Antibody Fv design against a Streptomyces HNH nuclease domain-containing protein

The target was an HNH nuclease domain-containing protein from Streptomyces: MPMGNAVSGVKKRRRRRPAGWLSRREYAVKRRCEEWGVPYETVSRAKVFNRDGWICQLCGQPIDRVIRFPKPLSKSLDHIVPLSHGPGTPGHVLSNCQAAHLGCNSSKGNRV

The starting Fv, with each chain numbered sequentially, was: VH: EVQLQQSGPELVQPGASVKISCKTSGYFTLKQYVHWVKQSHGKSLEWIGGIHLYSGRTSYKQSFKDKATLTVDKSSSTAYMELNSLTSEDSAVYYCATGGFQYWGQGTLVTVSA VL: DILLTQSPAILSVSPGERVSFSCRASQSIDGGLHWFQQRINGSPRLLIEYTSKLVSGIPSRFSGSGSGTDFTLTINSVESEDIADYYCQQSYNLPFTFGSGTKLEIK

Computed backbone of the complex, before any changes:
Amino acid sequence: MPMGNAVSGVKKRRRRRPAGWLSRREYAVKRRCEEWGVPYETVSRAKVFNRDGWICQLCGQPIDRVIRFPKPLSKSLDHIVPLSHGPGTPGHVLSNCQAAHLGCNSSKGNRV
Amino acid sequence: EVQLQQSGPELVQPGASVKISCKTSGYFTLKQYVHWVKQSHGKSLEWIGGIHLYSGRTSYKQSFKDKATLTVDKSSSTAYMELNSLTSEDSAVYYCATGGFQYWGQGTLVTVSA
Amino acid sequence: DILLTQSPAILSVSPGERVSFSCRASQSIDGGLHWFQQRINGSPRLLIEYTSKLVSGIPSRFSGSGSGTDFTLTINSVESEDIADYYCQQSYNLPFTFGSGTKLEIK
Repeated sequence: MPMGNAVSGVKKRRRRRPAGWLSRREYAVKRRCEEWGVPYETVSRAKVFNRDGWICQLCGQPIDRVIRFPKPLSKSLDHIVPLSHGPGTPGHVLSNCQAAHLGCNSSKGNRV
Repeated sequence: EVQLQQSGPELVQPGASVKISCKTSGYFTLKQYVHWVKQSHGKSLEWIGGIHLYSGRTSYKQSFKDKATLTVDKSSSTAYMELNSLTSEDSAVYYCATGGFQYWGQGTLVTVSA
Repeated sequence: DILLTQSPAILSVSPGERVSFSCRASQSIDGGLHWFQQRINGSPRLLIEYTSKLVSGIPSRFSGSGSGTDFTLTINSVESEDIADYYCQQSYNLPFTFGSGTKLEIK
């Protein structure tokens, strides 16, 4: 995650990320997929949350966008079938991702 | 706009079962839960459980686990709650809600009488 | 289960007065506290979600505040249409729980 405090306002300095860059979160997920031997695709978190109407798919309550990590009510990307279930699982793909509160996701653990 | 229409009032005998419907309509994603809430006369609200309209996954308050059964008909966007082995303690108004608890049905009165 | 304790049980006020409703949780709930109004013979109506977020369509005289275990619903200037029962509800942990309610009466 870039931690720059640069003040924008100069058009000639727009991005610090190279083409094809994965966020630290996506990079970490890719490595987990390799560890468990499951498929990986880049998944847009915005697409998942918008598809799910910003409703936690584990408890059925809205997710407040302004609550930040690591608070239990902050947003989280849940794998419907956990990656730790290993080969044969869908892996990190859009259809296996859903919106959840961080705390709900943590409480689910490795269960389906 | 989201609307929830519940089935009408029920007068039933002790020991019987009742099945309440909650039909959802309006702007809607099937990626939502329908929650069920009990309100006994003059008392507070008690969450019974919820069901995911698309997947059918359920979650129950422990005290209702053997009392209530939640189901869904995804083709008609209708959630159901069946209450079994009815006693006078089950007499209450039962609500369905979705969007978390933003949208509520009108309530279904269940009266259990001898 | 997280117990929500509402006080007082009854508030009796005159129109135009400021009124506050108290809700205390038996543990910290990280702001996952919501407020409902229920008029006689009506369904619950969500007023405030996540402690302080006013729901679209709710009059601005309603506001919410608090943190940790202590939460407050406030009506800045009470109107006669505000006669109702008021409930808090937590969505921090399953099972979801509601407070016992506070009845608002208008003199």

All structures and effects on binding below were computed, so they are plausible guesses rather than measurements.

The first mutant, VL F96Y in CDR-L3, was predicted to be very damaging. The phenylalanine had rested against target C59 and Q61, and with tyrosine the Fv could not be placed reliably on the target. Tyrosine adds only a hydroxyl, which suggested that this spot had little room for an extra polar group.

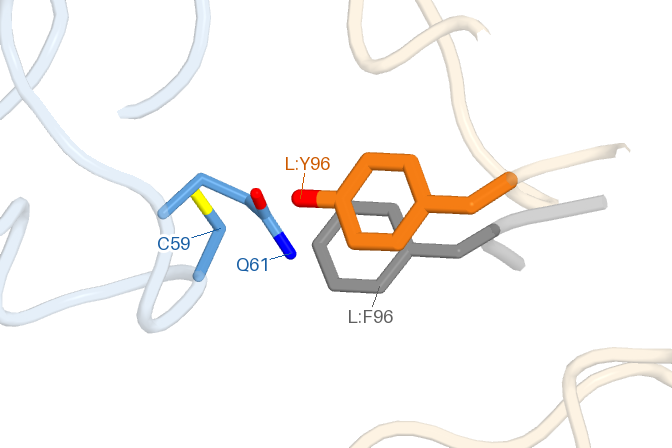
VL F96Y beside target C59 and Q61, with the old side chain in gray, the new one in orange and target residues in blue. Throughout, dashed lines are the polar contacts of just the one model drawn; the text counts only contacts that most of the models share.

VH G99W, in CDR-H3, made the Fv far less likely to bind, by the model. The glycine had only grazed target I55 and P62, and the mutant had no dependable binding mode. A light contact need not mean an empty pocket, and the bulky indole probably did not fit.

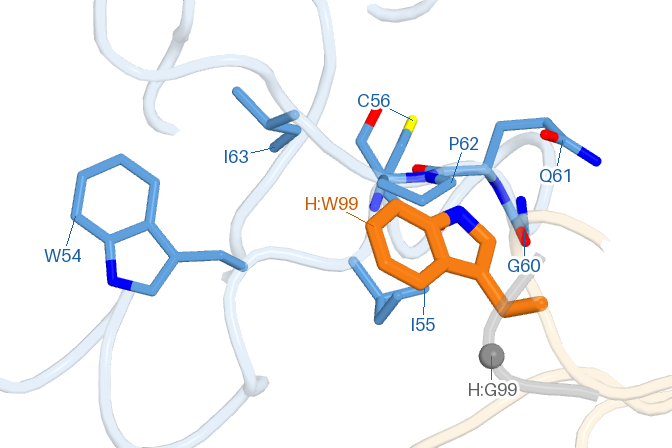
VH G99W overlaid on the parent's pose, with target W54, I55, C56 and G60 to I63.

VH Y33A, in CDR-H1, was predicted to be severely damaging. The tyrosine had hydrogen-bonded to the backbone of target Q57 and lain against Q57 and G60. A methyl group can supply neither that bond nor the broad surface of a ring, which may be why no convincing complex emerged.

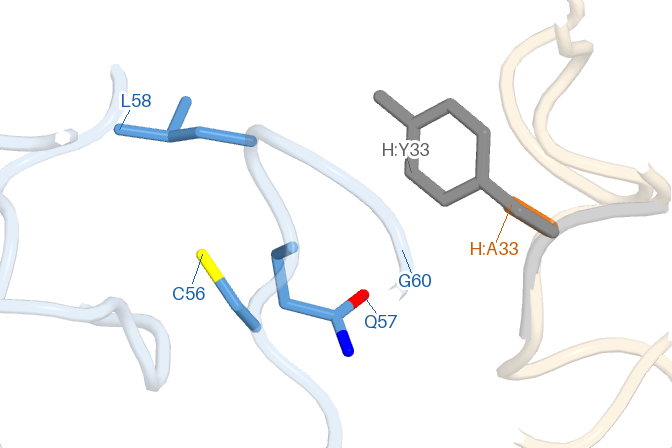
VH Y33A overlaid on the parent's pose, with target C56, Q57, L58 and G60.

VH Q102R, in CDR-H3, was predicted to be highly advantageous. The glutamine had made no consistent contact, whereas the longer arginine reached target P62 and packed against it. Elsewhere, VH K31 gained a salt bridge with target D52, and VH R57 settled against target L58 and hydrogen-bonded to its backbone. The benefit may therefore have come from both the added reach and a better seating of VH. This mutant became the parent sequence.

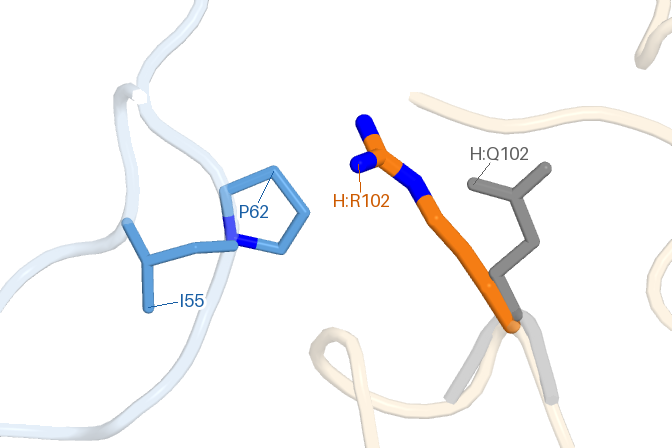
VH Q102R with target I55 and P62.

With VL Y92I, in CDR-L3, the model made binding much less likely. The tyrosine had covered target P72 and L73, and the isoleucine mutant found no well-defined position on the target. Aromatic rings stack well on proline, and a branched aliphatic side chain was apparently a poor substitute despite being hydrophobic.

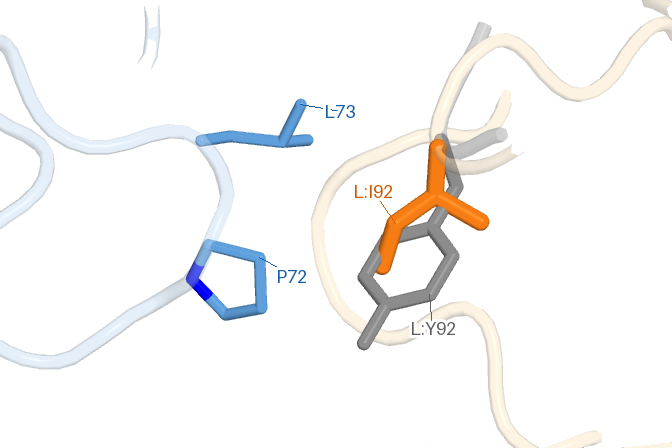
VL Y92I with target P72 and L73.

The replacement VH G100A, in CDR-H3, was computed to be very damaging. The glycine had formed a backbone-to-backbone hydrogen bond with target G60, and with alanine the arrangement of the complex became uncertain. So close an approach may leave no space for a methyl group, or the loop may need a conformation that only glycine adopts easily.

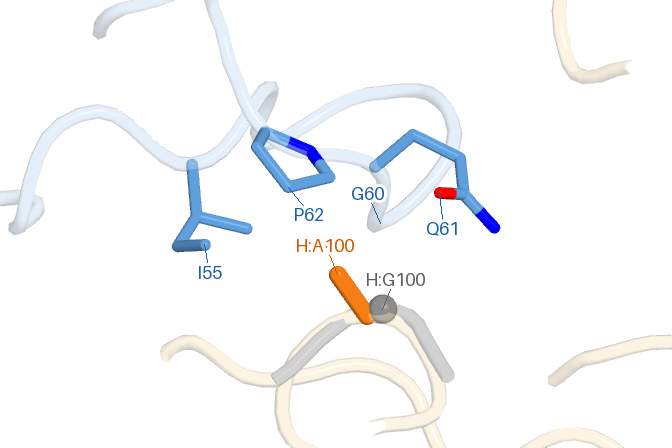
VH G100A with target I55, G60, Q61 and P62.

VH R102V left the Fv far less likely to bind, by the model. Valine did not maintain the arginine's contact with target P62. The hydrogen bonds from VH R57 to the backbone of target L58 and from VH G100 to target G60 also disappeared. A short, branched residue here seemed to loosen the interface beyond its own position.

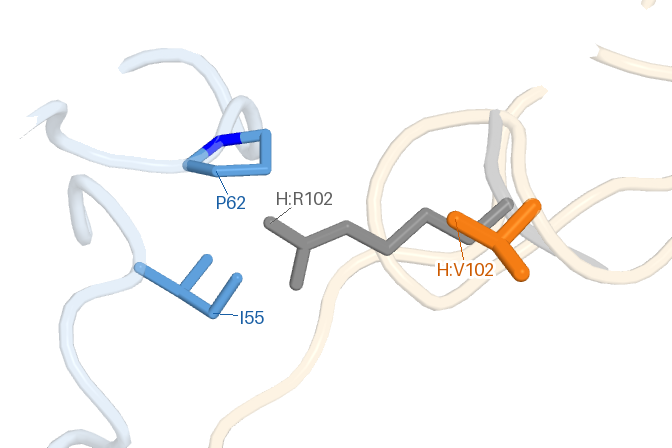
VH R102V with target I55 and P62.

For VH Y33D, the prediction was of severe damage. In the parent sequence the tyrosine spanned target Q57, L58, C59 and G60 and bonded to the Q57 backbone, while the aspartate mutant gave no trustworthy complex. Together with the alanine result, this pointed to a need for the ring's size and reach, which a short acidic group could not meet.

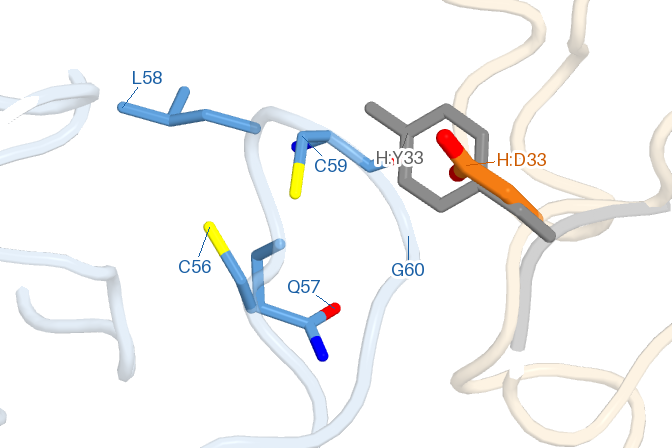
VH Y33D overlaid on the parent's pose, with target C56 to G60.

VL D30T, in CDR-L1, was predicted to be strongly damaging. The aspartate had only brushed target K71, P72 and L73, yet with threonine the Fv no longer docked convincingly. Those faint contacts did not explain so large an effect.

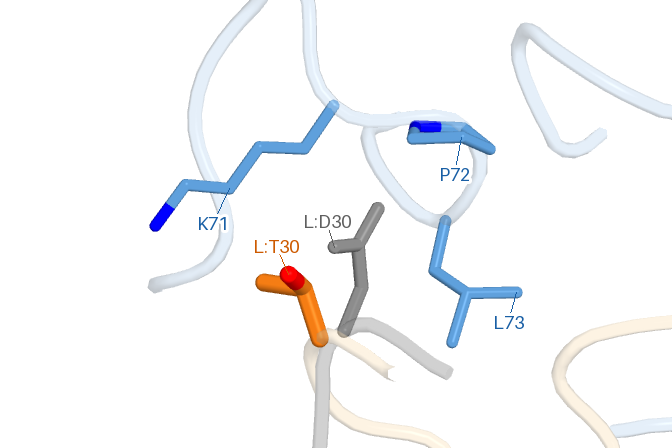
VL D30T with target K71, P72 and L73.

VH R102H sharply lowered the modelled likelihood of binding. Arginine had leaned on target P62, but histidine yielded no reliable complex to inspect. Glutamine, valine and histidine had all fared much worse than arginine here, suggesting that its length, its positive charge or both mattered.

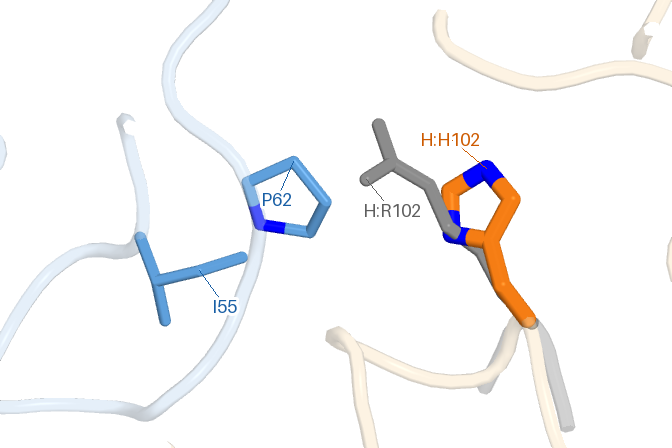
VH R102H with target I55 and P62.

VL Y92G was expected to be very damaging. Without a side chain, the position lost its hold on target P72 and L73. The hydrogen bonds from VL Y50 to target H101 and from VH G100 to target G60 were lost too, and VH K31 shifted its packing from target Q57 to R51. As with isoleucine, removing the ring appeared to unsettle the whole Fv.

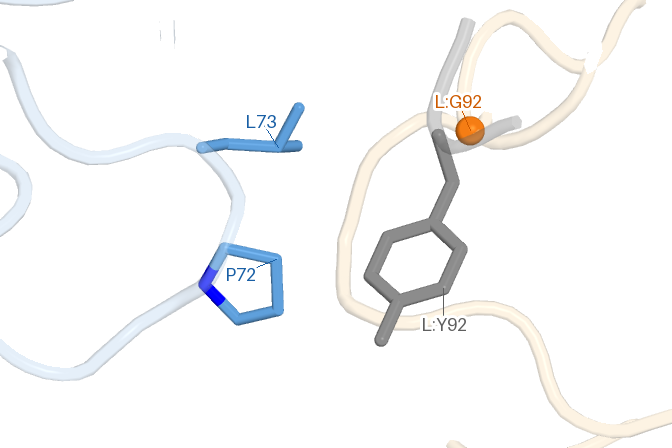
VL Y92G with target P72 and L73.

VL D30S was predicted to be tolerated, with no clear change, and was not carried forward. Serine skimmed target K71, P72 and L73 as aspartate had, although the salt bridge between VL K53 and target D64 was lost. A negative charge at VL position 30 thus seemed dispensable, and the trouble with threonine may have been its branched shape.

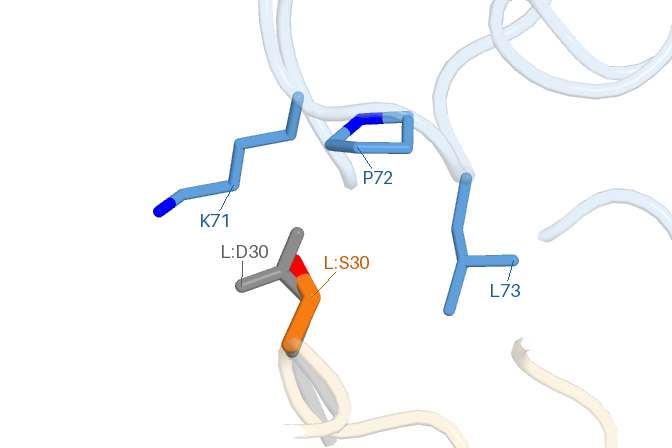
VL D30S with target K71, P72 and L73.

VL Y50F, in CDR-L2, left the Fv about as likely to bind as before, by the model. Removing the hydroxyl cost the hydrogen bonds to target H101 and the P62 backbone, but the ring stayed against target P62, D64 and I67 and also met I63. VH K31 lost its salt bridge with target D52. The ring's packing seemed to matter more than the hydroxyl's bonds, and the parent sequence kept its tyrosine.

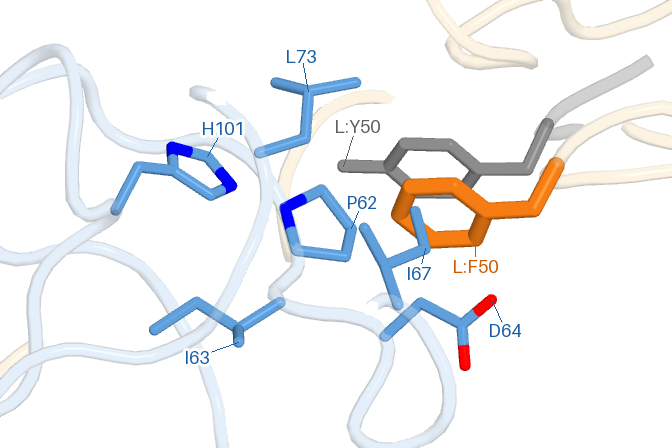
VL Y50F with target P62, I63, D64, I67, L73 and H101.

VL F96Y, now made in the parent sequence carrying VH R102, was again predicted to be very damaging. This time a complex was resolved, in which tyrosine kept the packing against target C59 and Q61 and added a hydrogen bond to the C59 backbone. The contacts alone did not account for the loss. Possibly burying the hydroxyl cost more than the bond returned.

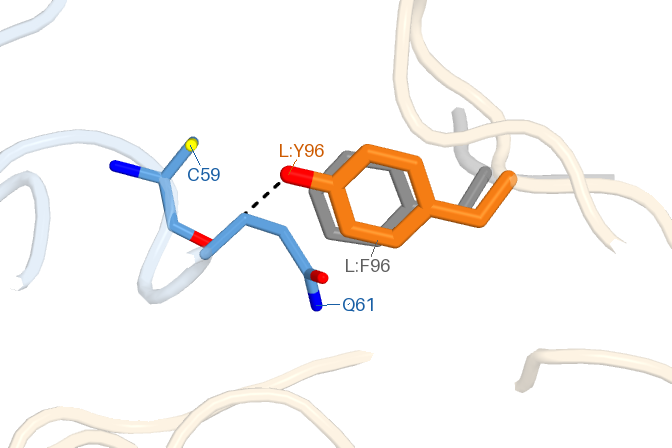
VL F96Y with target C59 and Q61.

VL S91N, in CDR-L3, was predicted to be advantageous. Asparagine sat against target Q61 as serine had, perhaps filling the space more fully. VH H52 gained packing against target Q57, while VH R57 came near the like-charged target R111. VH K31 lost its packing and salt bridge with target D52 and its backbone hydrogen bond to Q57. These mixed changes offered no clear reason for the gain. The replacement joined VH Q102R in the parent sequence.

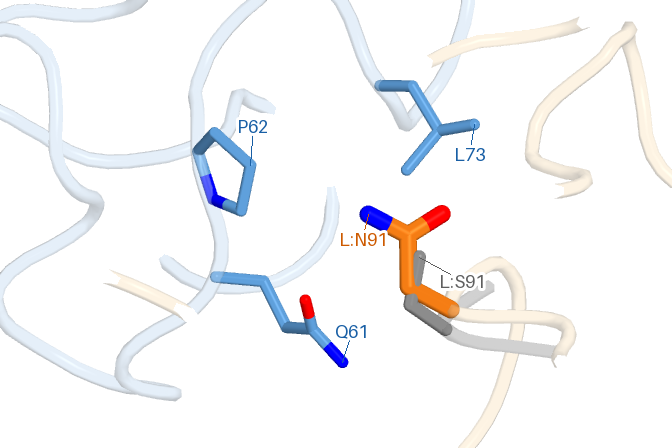
VL S91N with target Q61, P62 and L73.

VL L94K, also in CDR-L3, made the Fv more likely to bind, by the model. Leucine had had no lasting contact with the target, whereas lysine lay against target C59, and VH K31 picked up packing against target Q57. The long, flexible chain of lysine probably reached a surface that leucine could not, and no salt bridge appeared that would credit its charge. This replacement was added to the parent sequence.

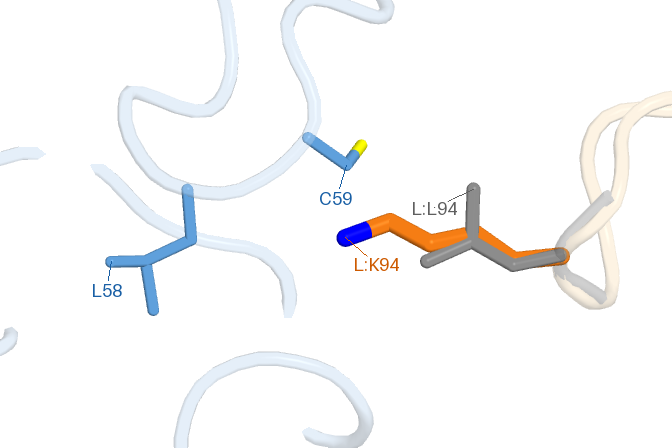
VL L94K with target L58 and C59.

VH H52L, in CDR-H2, was computed to be damaging. Histidine had both hydrogen-bonded to target Q57 and packed against it, while leucine hardly reached it. VH G100 lost its backbone bond to target G60, and a new bond from VL K94 to the backbone of target L58 evidently did not compensate. The target's glutamine seemed to prefer a polar partner.

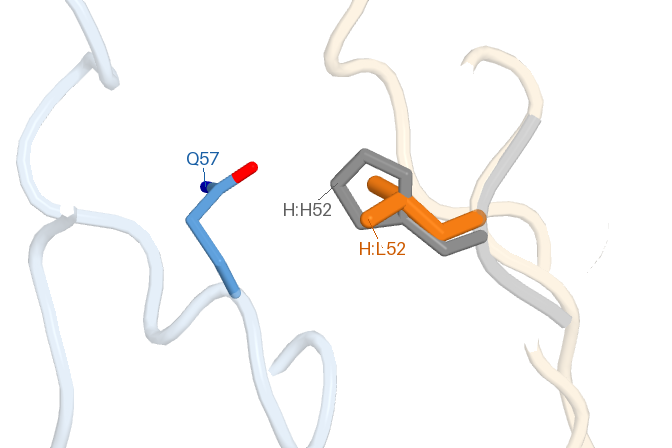
VH H52L with target Q57.

VH F101I, in CDR-H3, made binding less likely in the model. The phenylalanine had pressed against target Q61, which isoleucine only grazed. VH Y33 regained its packing and backbone bond with target Q57, and VH H35 bonded to target Q61. However, VH K31 and VH H52 lost their packing against target Q57, and VH R57 lost a bond to the backbone of target V112. The flat ring probably covered Q61 in a way that the rearranged contacts could not replace.

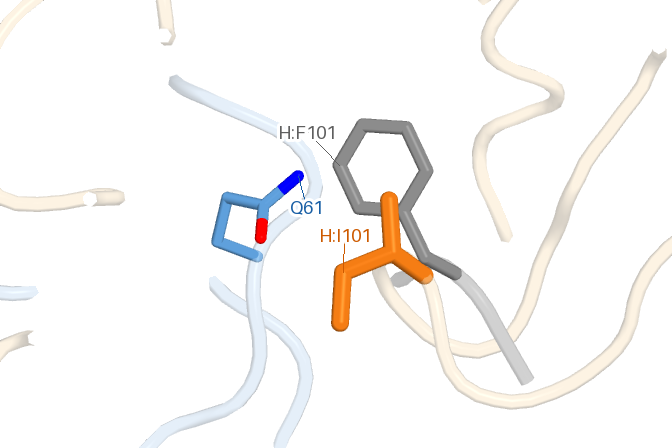
VH F101I with target Q61.

The best design carried VH Q102R, VL S91N and VL L94K. By the model, it was far more likely to bind than the starting Fv, and its interface was predicted with confidence. Its sequence was: VH: EVQLQQSGPELVQPGASVKISCKTSGYFTLKQYVHWVKQSHGKSLEWIGGIHLYSGRTSYKQSFKDKATLTVDKSSSTAYMELNSLTSEDSAVYYCATGGFRYWGQGTLVTVSA VL: DILLTQSPAILSVSPGERVSFSCRASQSIDGGLHWFQQRINGSPRLLIEYTSKLVSGIPSRFSGSGSGTDFTLTINSVESEDIADYYCQQNYNKPFTFGSGTKLEIK

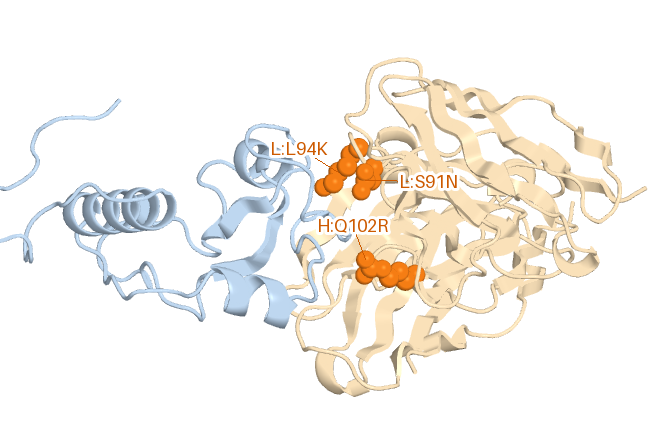
The whole final complex, with the target in pale blue, the binder in pale orange and the side chains that differ from the start as orange spheres.

Overall, the predictions favored a binder that fitted closely around the target loop from Q57 to P62 and extended to target P72 and L73. Aromatic rings carried much of this interface: VH Y33 on target C59 and G60, VH F101 and VL F96 around target Q61, VL Y92 on target P72 and L73, and VL Y50 on target P62, D64 and I67, where phenylalanine served about equally well. The model also preferred glycine at VH positions 99 and 100, with the latter bonded to the backbone of target G60, and a hydrogen-bonding side chain at VH position 52 facing target Q57. VH H35 also bonded to the G60 backbone but was never varied.

The predicted gains came from asparagine at VL position 91 and from long, flexible, basic residues at positions that had lacked a steady contact, namely arginine at VH position 102 and lysine at VL position 94. The arginine's packing against target P62 was not among the final design's steady contacts, so its benefit may have been partly indirect. The predictions argued against trading the interface rings for small or aliphatic residues, enlarging the CDR-H3 glycines, shortening VH R102, putting leucine at VH position 52 or threonine at VL position 30, and adding a hydroxyl to VL F96.